Scientist: A phenylalanine on one of the target's strands meets side chains from two binder helices at once. The target is small ribosomal subunit protein eS27 from Thermoplasma volcanium, with this sequence: MSEVKFVKPKNVSGHFLKIKCKDCGNVQVVFARPSSVVTCNICGATIAKPTGGVLETSGEVIESL

The starting design is an 86-residue minibinder: SPEDEAFARRVDATIDELAGDIRYLRRQGKDVTIASQALQQFKINAADFKKMSPAKKAEHKEDLNRMADFIRKQIAKAAAAPPLGG

The two are predicted to dock like this:
């Protein structure tokens, strides 16, 4: 079984991001500094966690918008 | 503080305005995916802002302003784009 890891992406701040959910492949717009947990709109998996600053994500950051 | 309460009221009014703009563009067949998902996040951060201490509120006003500005830009882009096929 693989473990879900949450990492802080580099060079993102004050931006919206496209993040690909690793569980189902859905690409979703997420604010780089969320105030609460962000879940995938399709499968409900947690894709981002707040840190008081830049998020930690379990997904693949595709694009900074 | 009265300033924080006024800011929160402006954020609530902004949410209503942006939601209306997105609904109109969606009815016109425009792609509002980015604007809609960004507004979803904006609503969540706005609700959390109202529960923050005054010190935290001061820190997070810029984030809310940036989110609103981004959504307005995405609405403008969607409005200028051709409708989705169909």
């Amino acid at each position: 079984m693989s473990e879900v890891k949450f990492v802080k992406p580099k060079n993102v701040s004050g931006h919206f991001l496209k993040i690909k959910c690793k569980d189902c492949g859905n690409v979703q717009v997420v604010f780089a500094r969320p105030s609460s947990v962000v879940t995938c709109n399709i499968c409900g998996a947690t894709i981002a966690k707040p840190t008081g600053g830049v998020l930690e994500t379990s997904g693949e950051v595709i694009e900074s918008l | 503080s009265p300033e924080d309460e006024a800011f929160a009221r402006r954020v609530d009014a902004t949410i209503d305005e942006l939601a209306g703009d997105i609904r109109y563009l969606r009815r016109q067949g425009k792609d509002v995916t980015i604007a809609s998902q960004a507004l979803q996040q904006f609503k969540i951060n706005a609700a959390d802002f109202k529960k923050m201490s005054p010190a935290k509120k001061a820190e997070h006003k810029e984030d809310l302003n940036r989110m609103a500005d981004f959504i307005r830009k995405q609405i403008a882009k969607a409005a200028a784009a051709p409708p989705l096929g169909g």

How do they fit together?

Colleague: The complexes are computer models, so every structure and binding outcome is predicted rather than measured. That phenylalanine is target Phe16, touched by Ala38 from binder helix 2 and by Met67 and Phe70 from helix 3. Helix 2 also hydrogen-bonds to the target's strand backbone and to Ser35 in a target loop, while binder Asp63 forms a salt bridge with that loop's Arg33.

Scientist: What happens if the binder takes Ala38→Lys and Gln40→Asn in helix 2, with Arg66→Ser and Phe70→Ile in helix 3?

Colleague: It ranks far worse than the start, with no reliable placement on the target. Gln40 and Arg66 only graze the target, but Ala38 and Phe70 both cover its Phe16. Adding a charge and removing a ring probably disrupts that nonpolar patch.

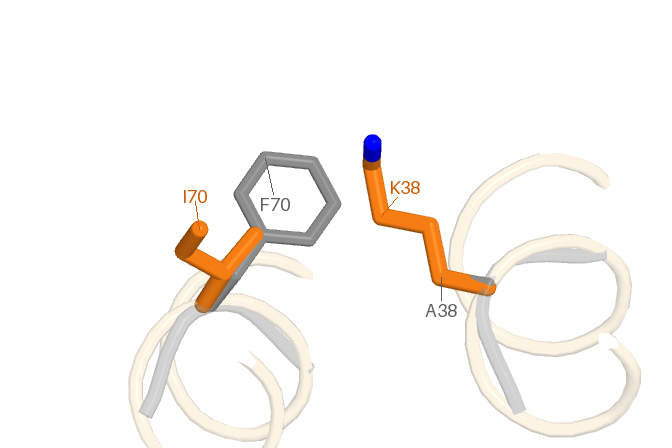
Phe70→Ile and Ala38→Lys, with the old binder overlaid on the new pose, old side chains gray and new ones orange; target residues, otherwise blue, are too distant to appear. Each close-up shows one of several predicted models, with close polar atoms joined by dashes; the discussion ignores those that don't recur across predictions.

Scientist: What about Gln37→Leu, Asp63→Phe, Met67→Tyr and Phe70→Gly?

Colleague: That also ranks far worse, and its pose is uncertain. Leucine cannot make Gln37's hydrogen bond to the backbone of target Val29, phenylalanine cannot form Asp63's salt bridge, and the cover over target Phe16 is altered. Any of these could matter.

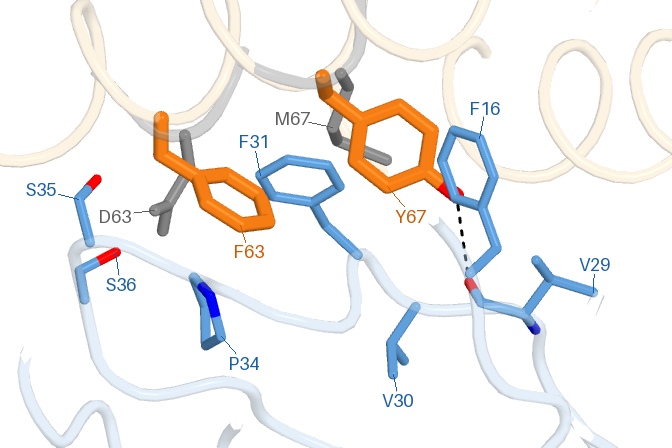
Met67→Tyr and Asp63→Phe, with the old binder overlaid on the new pose, near target Phe16, Phe31 and Ser35.

Scientist: And Gln41→Phe, Ile44→Ser and Asp63→Leu?

Colleague: The variant ranks far worse, without a dependable pose. In the start, Gln41 hydrogen-bonds to the backbone of target Phe31, while Ile44 only brushes the target loop. Added bulk at 41 or the missing charge at 63 may be responsible.

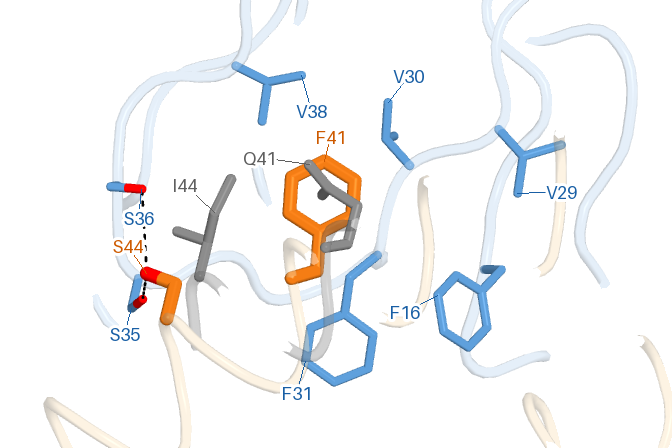
Gln41→Phe and Ile44→Ser beside target Phe31, Ser35 and Val38.

Scientist: Suppose helix 2 takes Gln37→Asn, Gln41→Met, Asn45→His and Asp48→Thr.

Colleague: Then it ranks far worse. The new side chains all touch the target, but the hydrogen bonds from these positions to its Val29, Phe31 and Ser35 disappear. Packing alone apparently cannot replace that whole set.

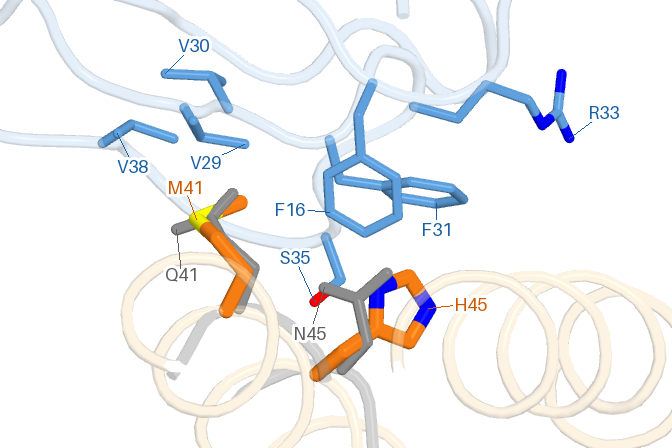
Gln41→Met and Asn45→His with target Val30, Phe31, Ser35 and Val38.

Scientist: How do Ile34→Gln, Gln41→Phe, Asp48→Val and Asp63→Tyr fare?

Colleague: Together they rank far worse, leaving the binder's position unresolved. They replace Ile34's nonpolar contact with target Val29 and remove polar partners for target Phe31, Ser35 and Arg33, so no single cause stands out.

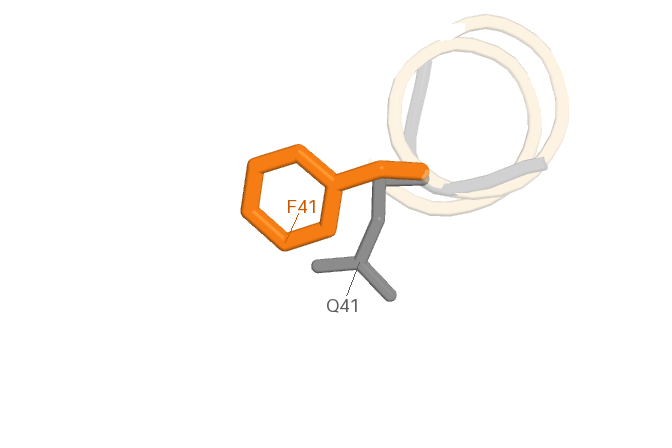
Gln41→Phe, with the old binder overlaid on the new pose and no target residue near enough to show.

Scientist: What of Arg26→Lys, Ser36→Ala, Gln41→His and Leu84→Ser in the binder?

Colleague: This one ranks worse. Only position 41 has steady target contacts. Histidine lies against target Val30, Phe31 and Val38, and its hydrogen bond goes to the backbone of Val29 instead of Phe31. The ring may suit this spot poorly, though the other changes could act indirectly.

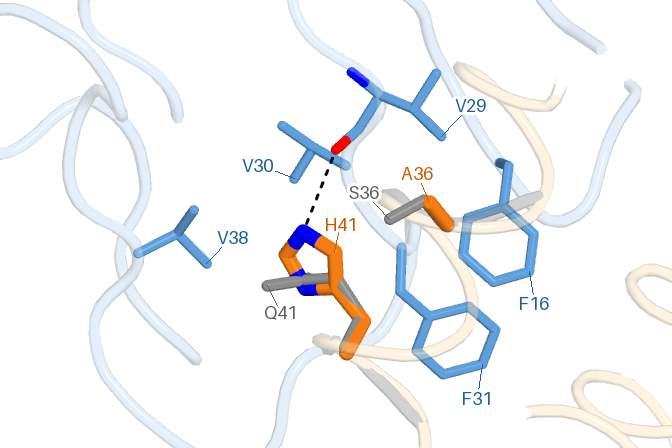
Binder changes Gln41→His and Ser36→Ala, with target Val29, Val30, Phe31 and Val38.

Scientist: And Asn45→Glu with Asp48→Asn, both in helix 2?

Colleague: The pair ranks better and becomes the running best. Glu45 keeps the hydrogen bonds to target Ser35's backbone and side chain, and adds packing against target Phe31, Pro34 and Ser35. Asn48 bonds to both target Ser35 and Ser36, where aspartate reaches only Ser35. Glutamate's extra length plausibly fits this loop more closely, but neither change is tested alone.

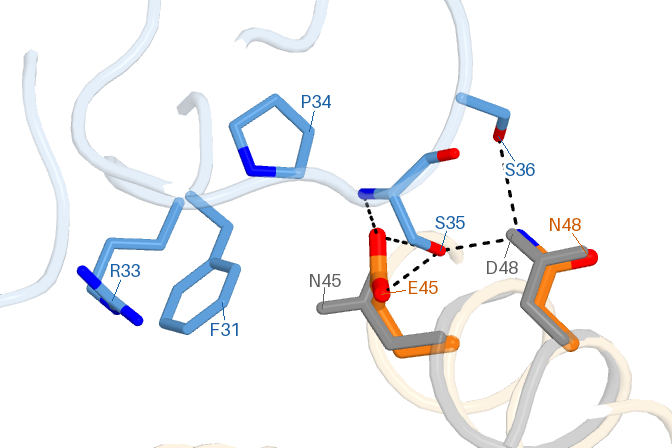
Asn45→Glu and Asp48→Asn beside target Phe31, Pro34, Ser35 and Ser36.

Scientist: From that design, what do Glu45→His and Asp63→Trp do?

Colleague: They rank far worse. His45 touches target Phe31 but loses the bonds to Ser35. Trp63 still rests against target Phe31 and Arg33, without the salt bridge. The loop seems to need polar partners as well as contact.

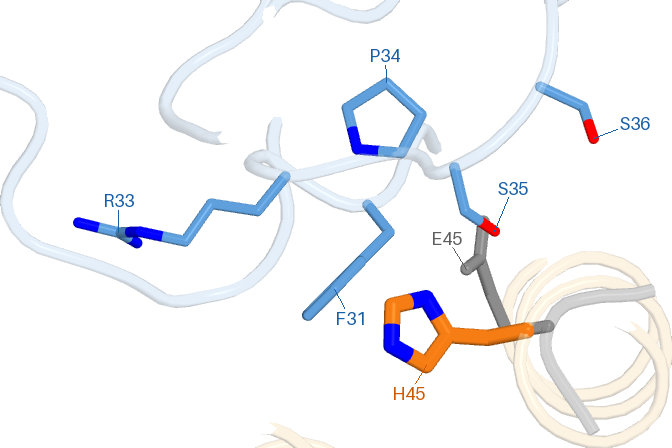
Glu45→His near target Phe31, Arg33 and Ser35.

Scientist: How about Ile34→Gln, Ala38→Met, Asp63→Asn and Arg66→Tyr?

Colleague: That ranks worse than the running best. Gln34 gains a hydrogen bond to target Lys18 but gives up packing against Val29 and Leu65. Met38 reaches target Val29 as well as Phe16, and Tyr66 stays against target His15. Asn63 resembles aspartate in shape but loses target Arg33, so the missing charge may contribute.

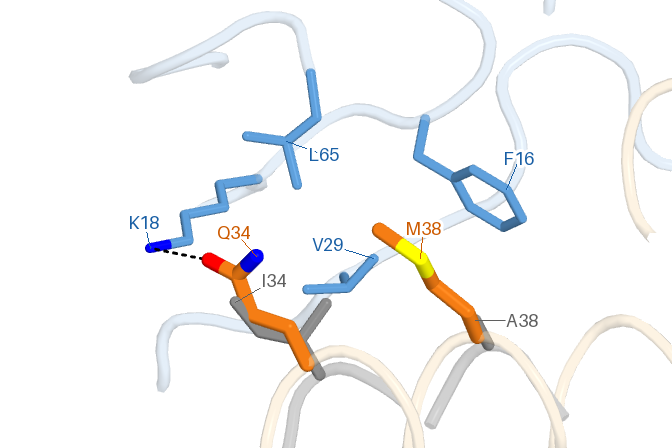
Ile34→Gln and Ala38→Met with target Phe16, Lys18, Val29 and Leu65.

Scientist: What follows from Gln41→Gly and Asn48→Asp?

Colleague: The ranking is about the same, so neither is kept. Glycine loses the contacts with target Val30 and Phe31, while Asp48 bonds to both loop serines. Elsewhere, binder Glu59 gains a salt bridge to target Arg33, and binder Arg66 a hydrogen bond to target His15. Gln41 looks dispensable, although those gains may compensate.

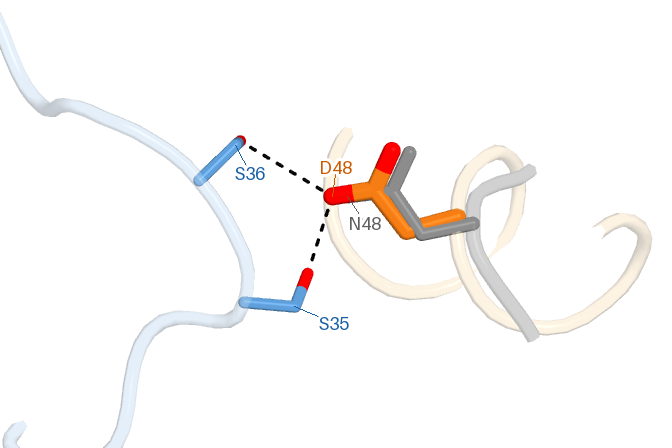
Asn48→Asp beside target Ser35 and Ser36.

Scientist: And Gln37→Ile, Gln41→Ile, Arg66→Thr and Phe70→Arg?

Colleague: They rank roughly level with the running best, which stays. The isoleucines lie against the target strand without the glutamines' hydrogen bonds, and contact with the serine loop thins. Thr66 shifts from target His15 to Gly14. Arg70 still covers target Phe16 and adds hydrogen bonds to His15 and the Leu65 backbone, perhaps offsetting the losses.

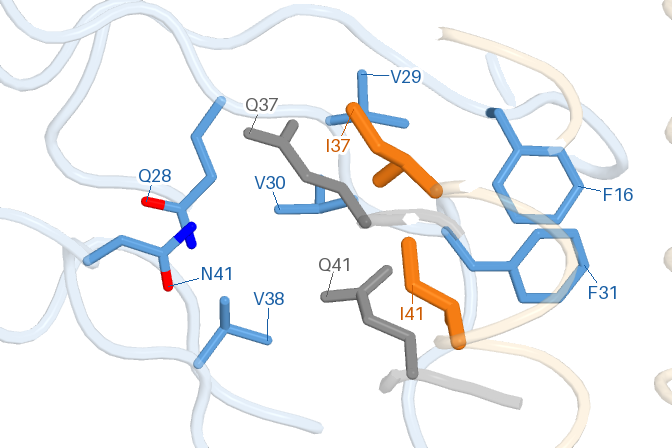
Gln41→Ile and Gln37→Ile with target Phe16, Val29, Val30 and Phe31.

Scientist: Where do Glu45→Asn, Ala46→Leu, Asn48→Asp and Arg66→Ile land?

Colleague: At about the same rank, so the running best holds. Asn45 keeps a bond to target Ser35 but loses glutamate's packing. Asp48 bonds to both serines, Ile66 touches target His15, and Leu46 has no steady contact. Restoring the original 45 and 48 carries no clear cost in this combination, which the contacts don't fully explain.

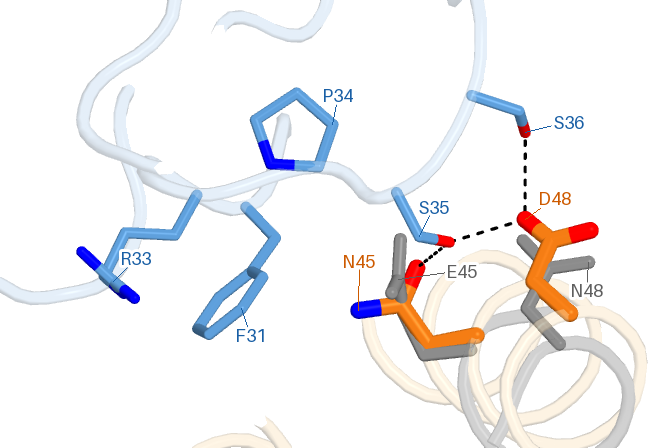
Glu45→Asn and Asn48→Asp near target Pro34, Ser35 and Ser36.

Scientist: What about Ala38→Trp, Glu45→Arg, Asp63→Phe and Phe70→Met?

Colleague: Those rank far worse, and no trustworthy pose emerges. Tryptophan may crowd target Phe16 where alanine fits. Removing two acids and adding an arginine probably also suits the loop around target Arg33 poorly.

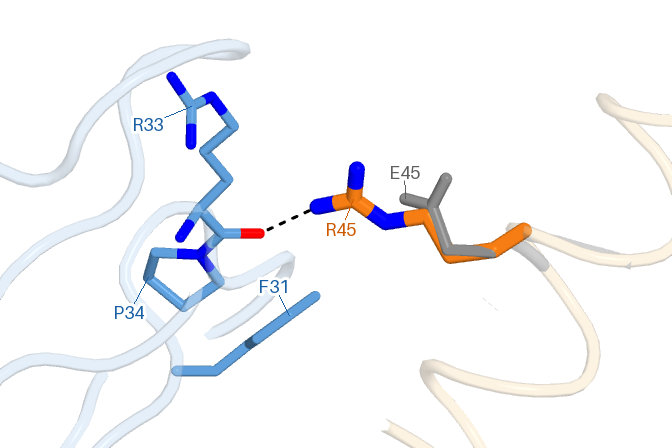
Glu45→Arg, with the old binder overlaid on the new pose, near target Phe31, Arg33 and Pro34.

Scientist: And Gln41→Ile, Asn48→Ser and Asp63→Trp?

Colleague: The combination ranks worse. Ile41 trades its backbone hydrogen bond for broader packing, Ser48 no longer reaches target Ser36, and Trp63 gains target His15 but loses the salt bridge. Ile41 also appears in a variant that holds its rank, so suspicion falls more on the other two.

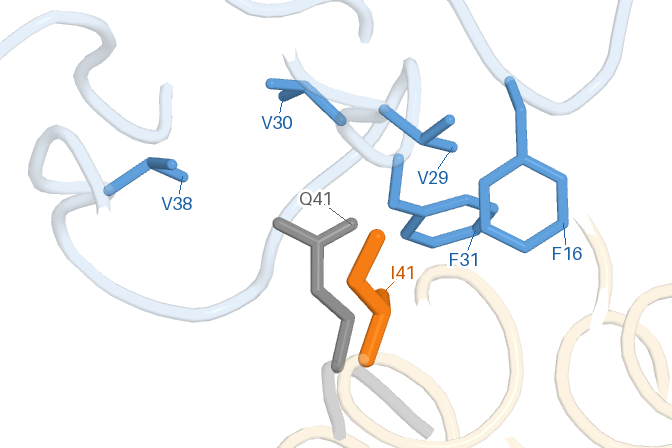
Gln41→Ile among target Phe16, Val29, Val30 and Phe31.

Scientist: Suppose helix 3 takes Ala58→Glu, His60→Arg and Arg66→Ile.

Colleague: That ranks better, and all three enter the running best. His60 has no steady target contact, whereas Arg60 hydrogen-bonds to the backbone of target Arg33, despite bringing two positive charges close. Glu58 makes no lasting contact, and Ile66 keeps the packing against target His15. The new bond is a plausible cause, though it isn't isolated.

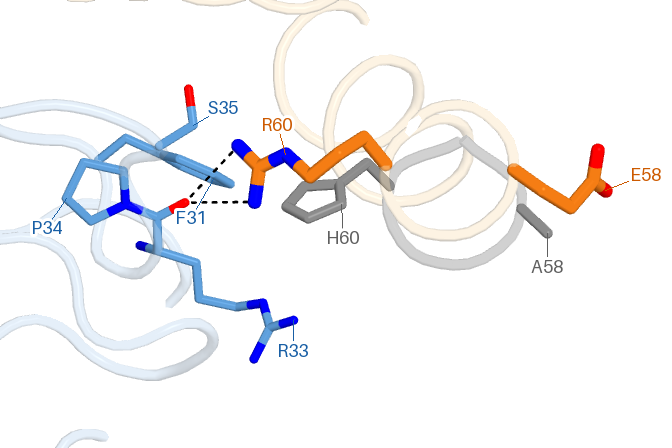
His60→Arg and Ala58→Glu with target Phe31, Arg33, Pro34 and Ser35.

Scientist: On that background, what do Ala6→Glu, Glu45→His and Arg60→Lys give?

Colleague: A variant that ranks worse. Lys60 remains close to target Arg33's like charge but lacks arginine's backbone bond. His45 bonds to the backbone of target Arg33 and Ser35, yet loses the serine's side chain. Either loss could matter, while position 6, in helix 1, has no steady contact before or after.

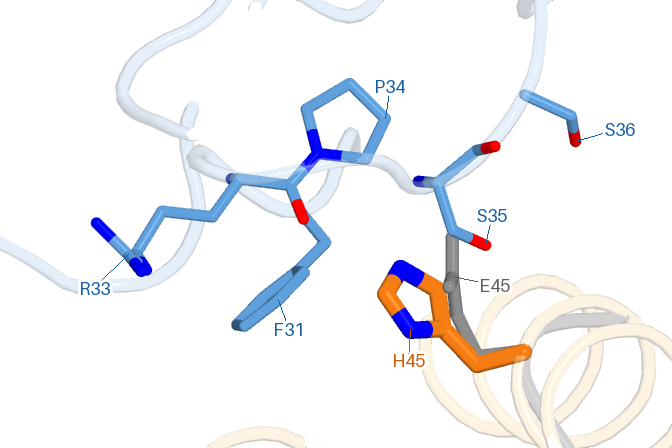
Glu45→His beside target Phe31, Arg33, Pro34 and Ser35.

Scientist: How about Ala13→Arg and Glu17→Lys in helix 1, with Gln41→Ala and Ala46→Ser in helix 2?

Colleague: This variant ranks better, and all four changes are kept. Ala41 gives up glutamine's packing against target Val30 and its bond to the Phe31 backbone, and only skims Phe16 and Phe31. The other positions make no steady target contact, so the contacts don't explain the gain.

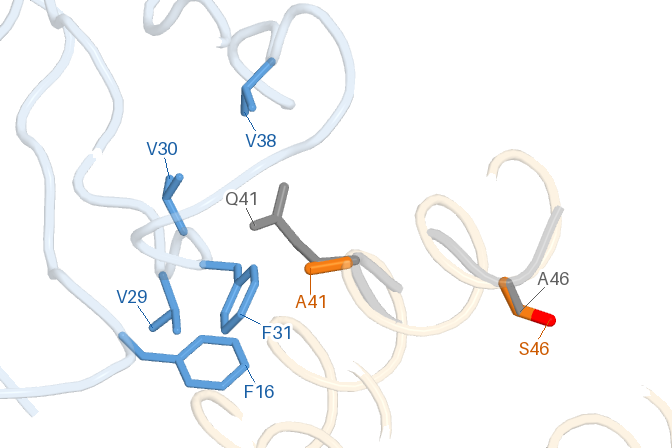
Gln41→Ala and Ala46→Ser with target Phe16, Val30 and Phe31.

Scientist: Which design is best overall?

Colleague: That one. It ranks far better than the start and has a confidently predicted interface. It carries Ala13→Arg, Glu17→Lys, Gln41→Ala, Asn45→Glu, Ala46→Ser, Asp48→Asn, Ala58→Glu, His60→Arg and Arg66→Ile.

Its sequence is: SPEDEAFARRVDRTIDKLAGDIRYLRRQGKDVTIASQALQAFKIESANFKKMSPAKKEERKEDLNIMADFIRKQIAKAAAAPPLGG

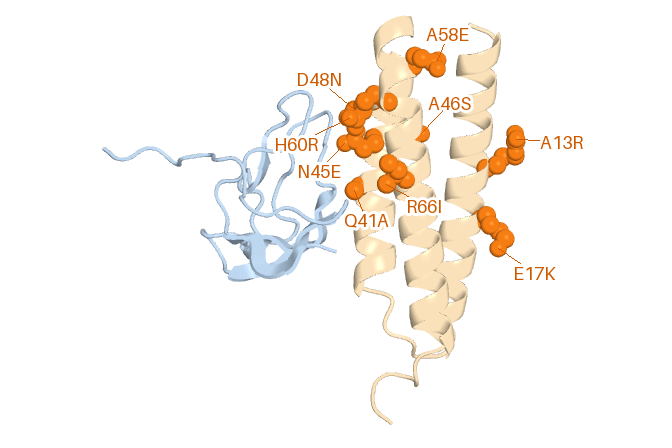
The whole final complex, with the target pale blue, the binder pale orange and side chains that differ from the start as orange spheres.

Scientist: So what does this target want from a binder?

Colleague: The predictions favor nonpolar cover over its strands and polar partners for its loop. Binder Ala38, Met67 and Phe70 surround target Phe16, with Ile34 against target Lys18 and Val29, and Ile66 against target His15. Binder Gln37 and Gln40 hydrogen-bond to the target's Val29 backbone and Asn41, respectively.

At the loop, they favor glutamate or asparagine at binder position 45 and asparagine or aspartate at 48, bonding to the target's serines. Target Arg33 takes two binder partners, Arg60 for its backbone and Asp63 for its charge. Binder position 41 can be small.

They disfavor replacing Asp63, enlarging Ala38, putting histidine at 45 or placing an aromatic ring at 41. Every variant with one of those changes ranks worse or far worse, although each carries other changes too.